# Recognition of CbpM by a two-helix minibinder

The binder covered a long, largely helical surface of the chaperone modulatory protein CbpM. At one end lay a hydrophobic patch built around a phenylalanine. From there a track of leucines ran across the site, bordered by arginines and a few acidic residues.

Target sequence: MSRHYTVRETLVAVPDLSSGQLDRYIRVGVVRPISSAEGPVFREIDIARLSLLVDLTEGFALDDEALGLVMSLLDQLHGARADMRAMLDAVAQEPAETRARLSRAIHEIRVVVRR

Starting binder, 71 residues: EEEEEEEEEELKLILLEEHYLRRLLRMAIKGGARGMSEEEKMEVLVEILIEFLRFAREVQEILDEKELQRR

In silico complex, binder last:
């Protein structure tokens, strides 16, 4: 599935991240590593988010609450996408004509909204 | 097997999108966002988040069309 990173590997993967900043992000709850017998481990998505968190902290001076709001937005996007995928998987059992009509309708709505 | 492959593709998509968000943030920082007032920083960040969400929606629309056509 996905690779897991130890604390040491995480600090190597995110070179602008200090151990103190990592501890802060965990304490605040904006990053929630997986607990393991050998200590916390981080998923690949956590590595990407730590890079974002460092940039938001250093470049935009966001406080802990604002950092949490941004991370929550990303979680909500992911959840909405997973729900959409589940719905499309259910539609896949429909006849091809029905699927084609849905695809055209969705495309038309997106073209209007995008502009 | 099929489910595992779809989950790996979804993760790669999420990482691609969040990498794009990081690019937008880095461009603003190089453009001088660090020296802006707090209000100006927030305005820039909101614009970046809106652009990121627009990008993510466009990507989702393409994927949904491919799924409906594939099936």
């Amino acid at each position: 599935m996905s690779r897991h990173y130890t604390v040491r590997e995480t600090l190597v993967a995110v070179p602008d991240l200090s151990s103190g900043q990592l501890d802060r992000y965990i304490r605040v709850g904006v990053v929630r590593p997986i607990s393991s017998a050998e200590g916390p481990v981080f998923r690949e998505i956590d590595i990407a988010r730590l890079s974002l968190l460092v940039d938001l902290t250093e470049g935009f001076a966001l406080d802990d609450e604002a950092l949490g709001l941004v991370m929550s937005l990303l979680d909500q996007l992911h959840g909405a996408r997973a729900d959409m995928r589940a719905m499309l998987d259910a539609v896949a059992q429909e006849p091809a004509e029905t699927r084609a009509r849905l695809s055209r309708a969705i495309h038309e709505i997106r073209v209007v909204v995008r502009r | 097997e099929e489910e595992e492959e779809e989950e790996e593709e979804e993760l790669k998509l999420i990482l691609l999108e969040e990498h794009y968000l990081r690019r937008l943030l880095r461009m603003a920082i190089k453009g001088g966002a660090r020296g802006m007032s707090e209000e100006e920083k927030m305005e820039v960040l909101v614009e970046i988040l809106i652009e990121f969400l627009r990008f993510a929606r466009e990507v989702q629309e393409i994927l949904d069309e491919k799924e409906l056509q594939r099936r």

All structures and outcomes described here came from structure prediction, and none was tested by experiment. Each mutant was made from the working design, meaning the best binder so far, and compared with it. All mutations were in the binder.

## 1. L13Q, R22Y and Q60I

This triple mutant was expected to be a much weaker binder than the starting design. Binder L13 and Q60 had rested against target R81, with Q60 also hydrogen-bonding to it, while binder R22 had formed a salt bridge with target D55. The mutant could not be placed reliably on the target, and no single mutation could be blamed.

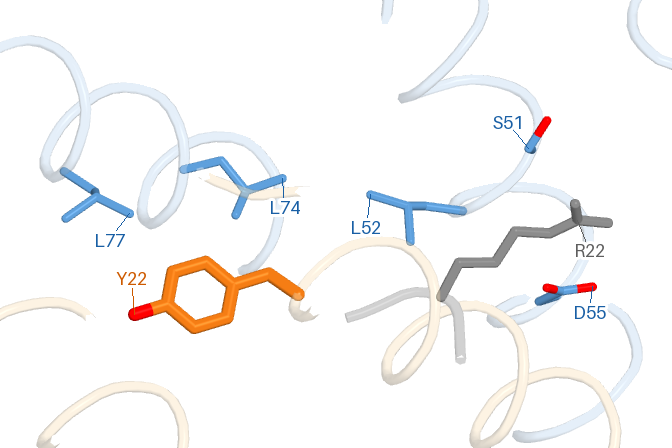
R22Y overlaid on the earlier pose, with the old side chain in gray, the new one in orange, and target residues including S51, L52 and D55 in blue. Throughout, dashed lines are the polar contacts of just the one model drawn; the text goes by what most predictions agree on, which may be fewer bonds.

## 2. A56G

With A56G, predicted binding fell sharply. The alanine had touched target L77, and its backbone had hydrogen-bonded to target R81, but the mutant had no convincing binding mode. Glycine lacks the methyl group and tends to loosen helices, and either effect may have mattered.

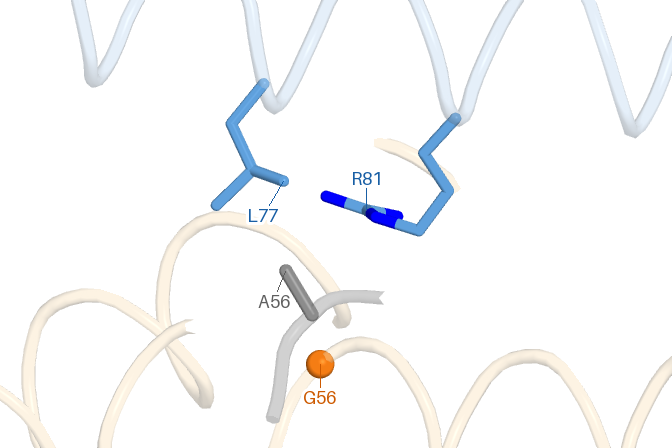
A56G beside target L77 and R81.

## 3. Q60N

Q60N was expected to make a weaker binder. The shorter amide touched target R81 and M84 but lost glutamine's hydrogen bond to R81, a plausible cause of the decline. Elsewhere, the binder's first helix gained contacts with target I45 and H78, while binder A56 and L68 drew away from target L77 and L88, respectively.

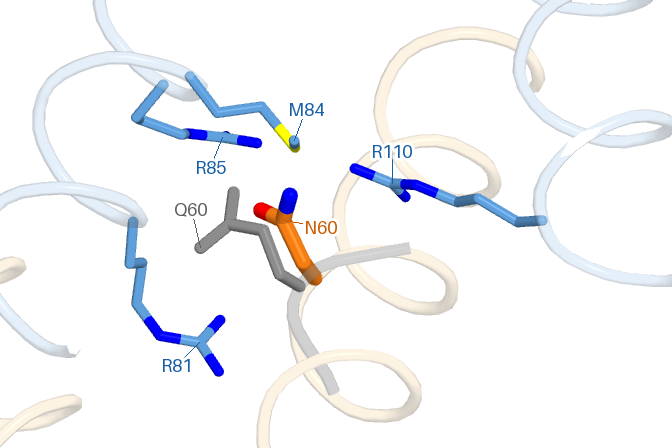
Q60N among target R81, M84, R85 and R110.

## 4. L45T

A much weaker binder was predicted for L45T. The leucine had nestled among target L56, F60 and L62, and without it no dependable complex emerged. Threonine, being shorter, polar and branched near the backbone, probably filled this hydrophobic patch poorly.

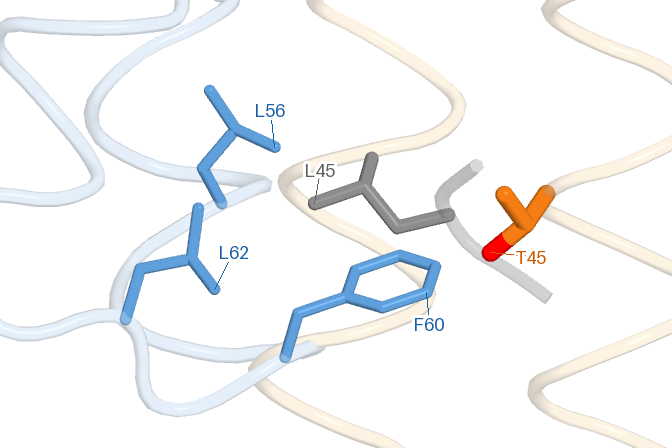
L45T superimposed on the earlier pose, with target L56, F60 and L62.

## 5. Q60S

The Q60S mutant was expected to be a stronger binder and became the working design. Serine kept the hydrogen bond to target R81 without glutamine's broader contact, and binder E18 gained a contact with target L52. Since asparagine had shortened the side chain but lost that bond, the position seemed to favor a compact residue that could still hydrogen-bond to the arginine.

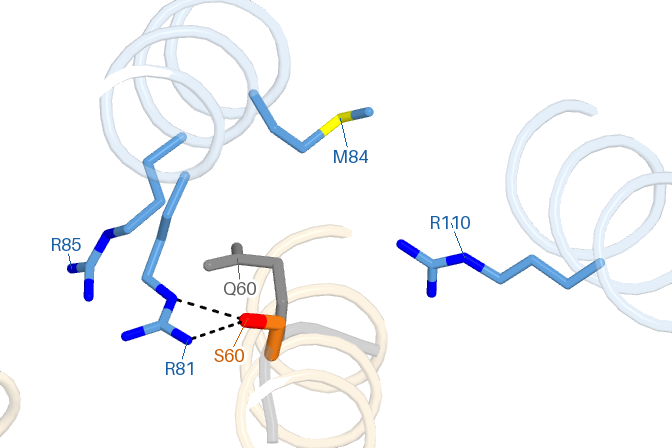
Q60S with target R81, M84, R85 and R110.

## 6. I14Q, S60Q and L68V

Together these mutations were expected to give a far weaker binder. At binder position 14, glutamine stayed against target H78 but lost target I45. The restored binder Q60 touched target R81, this time without a hydrogen bond. Binder L68 had reached target L88, L102, S103 and I106, whereas the shorter valine made no lasting contact. Any of these losses could have contributed.

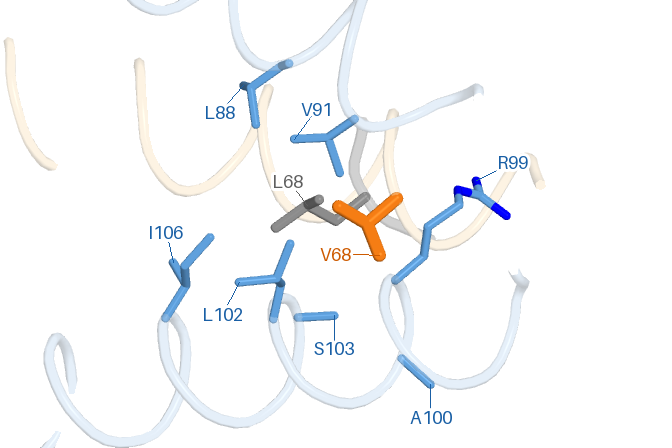
L68V near target L88, L102, S103 and I106.

## 7. F52N

Predicted binding was much weaker after F52N. The binder's aromatic ring had lain against target L74 and L77 in the middle of the site, and the mutant's placement was uncertain. A small polar amide presumably could not cover these leucines as the ring had.

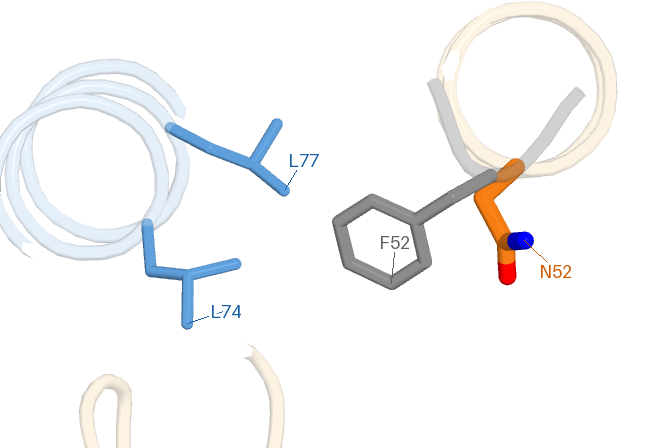
F52N laid over the earlier pose, beside target L74 and L77.

## 8. L45W

The L45W mutant was expected to be a much weaker binder. Leucine's fit among target L56, F60 and L62 gave way to a poorly defined complex. Tryptophan is also hydrophobic, so this result, taken with threonine's, suggested that size and shape mattered here too.

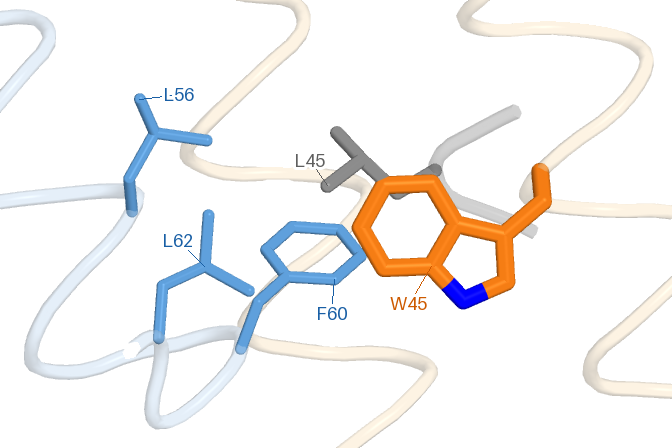
L45W set onto the earlier pose, among target L56, F60 and L62.

## 9. E18W

E18W greatly weakened predicted binding. The glutamate had formed a salt bridge with target R49, hydrogen-bonded to target H78 and touched target L52. No trustworthy arrangement was found with tryptophan, which removed the complementary charge and may also have crowded the site.

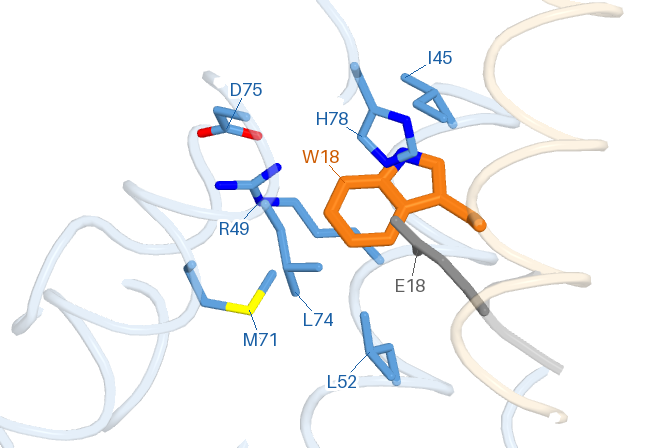
E18W with target residues including R49, L52 and H78.

## 10. L13Y, A28G and V44L

This combination was expected to be a far weaker binder. Binder L13 had contacted target R81, while binder V44 had leaned on target F60 and binder A28 had only grazed it. The mutant could not be positioned with confidence. Added bulk or a glycine within the first helix might have been responsible, but their effects were not separated.

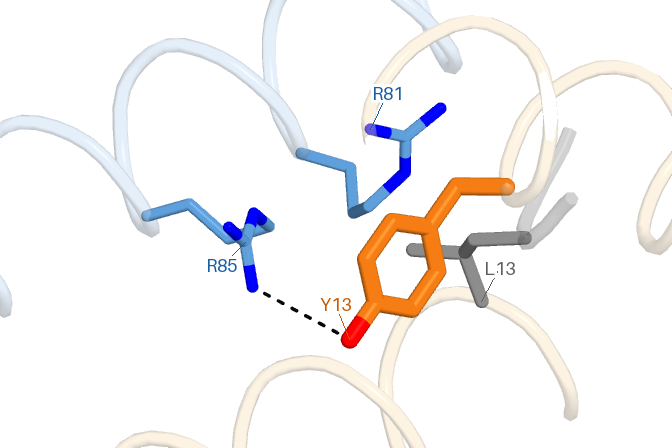
L13Y next to target R81 and R85.

## 11. K41G

For K41G, the prediction was a much weaker binder. The lysine had rested on target F60 without forming a salt bridge to the target, so its hydrocarbon stem probably served as a hydrophobic surface. Glycine removed that surface and may have destabilized the second helix, and no reliable complex was obtained.

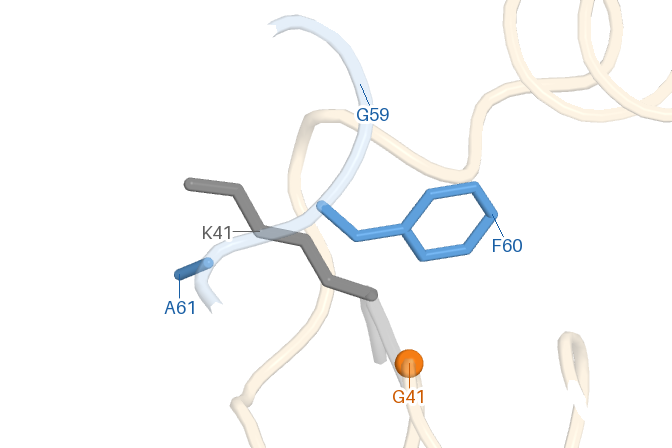
K41G beside target G59, F60 and A61.

## 12. L45Y

L45Y was expected to bind far more weakly. No credible interface replaced leucine's contacts with target L56, F60 and L62. A smaller polar residue and two larger aromatics had now all fared badly, pointing to a close steric match between leucine and this patch.

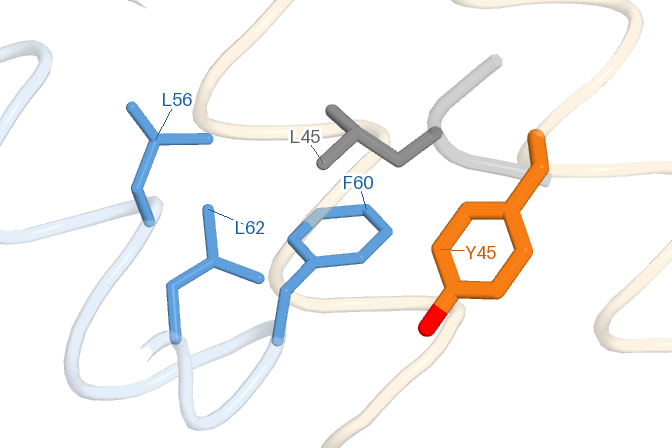
L45Y overlaid on the earlier pose, with target L56, F60 and L62.

## 13. E18Y, R22T and L68Y

A much weaker binder was expected from these three mutations. They removed the charges that had paired binder E18 with target R49 and binder R22 with target D55, and put a ring where binder L68 had met target L88 and its neighbors. The mutant's binding mode was unresolved. The result was consistent with E18W, although it did not isolate position 18.

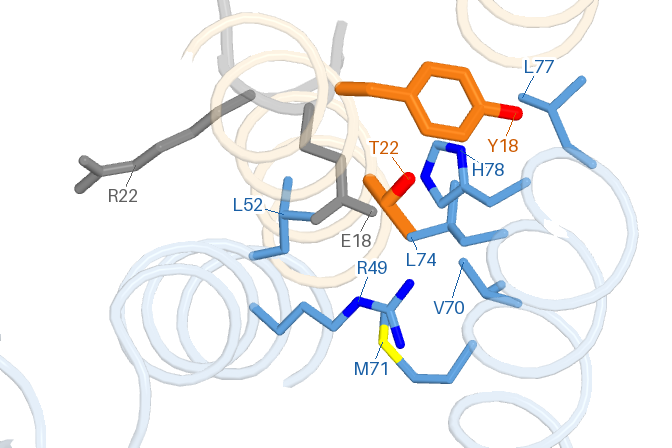
E18Y and R22T superimposed on the earlier pose, near target R49, L52, L74 and H78.

## 14. E61Q

The E61Q mutant was expected to be a weaker binder. Glutamine stayed against target R110 but lost glutamate's salt bridge and other contact with target R114. Because the two side chains are nearly the same size, the missing negative charge was the likely cause.

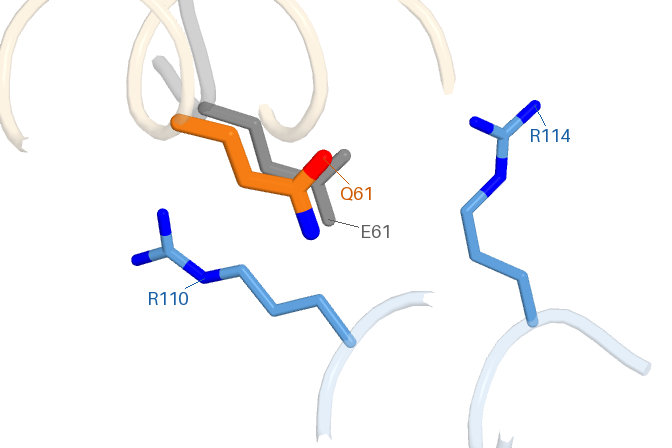
E61Q with target R110 and R114.

## 15. A56S

A56S was expected to give a stronger binder, and it joined Q60S in the working design. Serine preserved the contact with target L77 and the backbone hydrogen bond to target R81, and added a side-chain hydrogen bond to the same arginine. This apparently outweighed a lost contact between binder R34 and target G59. Where glycine had taken away alanine's side chain, serine had added a hydroxyl to it.

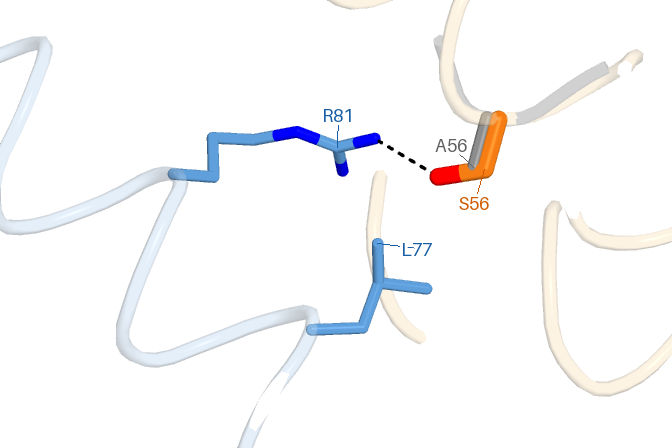
A56S beside target L77 and R81.

## 16. R22H, R26Q and D64S

This triple mutant was expected to be a stronger binder and was carried forward. Binder H22 and Q26 hydrogen-bonded to target D55 in place of the arginines' salt bridges, and H22 kept contact with target S51 but not L52. Binder S64 gave up aspartate's salt bridge to target R110 and touched target M84 as well as L88.

Elsewhere, binder E9 paired with target R85, binder S60 met target M84, and binder L68 contacted target I106. A better overall fit may have compensated for the lost salt bridges, but no one mutation could be credited.

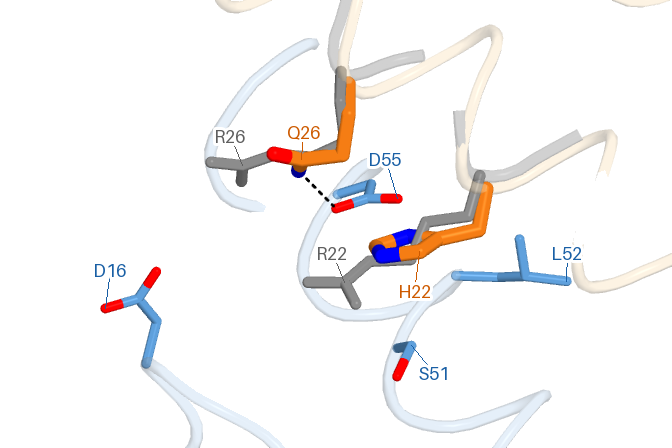
R22H and R26Q near target S51, L52 and D55.

## What CbpM wanted from a binder

The best design carried R22H, R26Q, A56S, Q60S and D64S, and was expected to be a much stronger binder than the starting design.

Final sequence: EEEEEEEEEELKLILLEEHYLHRLLQMAIKGGARGMSEEEKMEVLVEILIEFLRFSREVSEILSEKELQRR

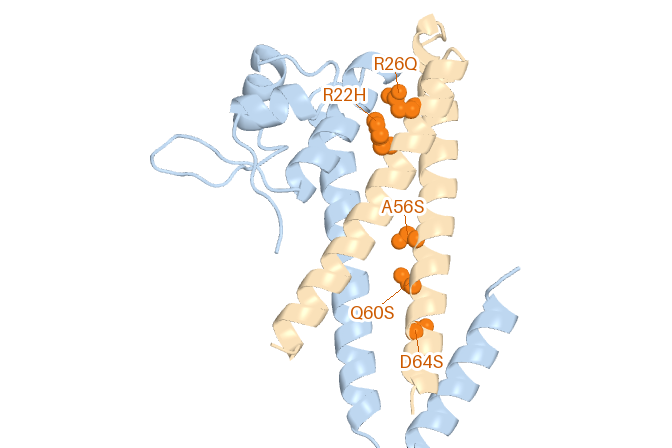
The final complex, with the target in pale blue, the binder in pale orange, and side chains that differ from the start as orange spheres.

The predictions favored well-fitted hydrophobic anchors: binder L45 against target L56, F60 and L62, the long side chain of binder K41 on target F60, and binder F52 across target L74 and L77. Binder L68 appeared to secure the far end near target L88, although it was changed only in combinations.

Around these anchors, the predictions favored partners for the target's arginines. Glutamates at binder positions 18 and 61 suited target R49 and R114, and serines at binder positions 56 and 60 hydrogen-bonded to target R81. Not every salt bridge was needed, since neutral polar residues at binder positions 22, 26 and 64 were preferred as a set.

The predictions argued against glycine at binder positions 41 and 56, threonine or large aromatics at 45, asparagine at 52 or 60, and loss of the acidic side chain at 18 or 61.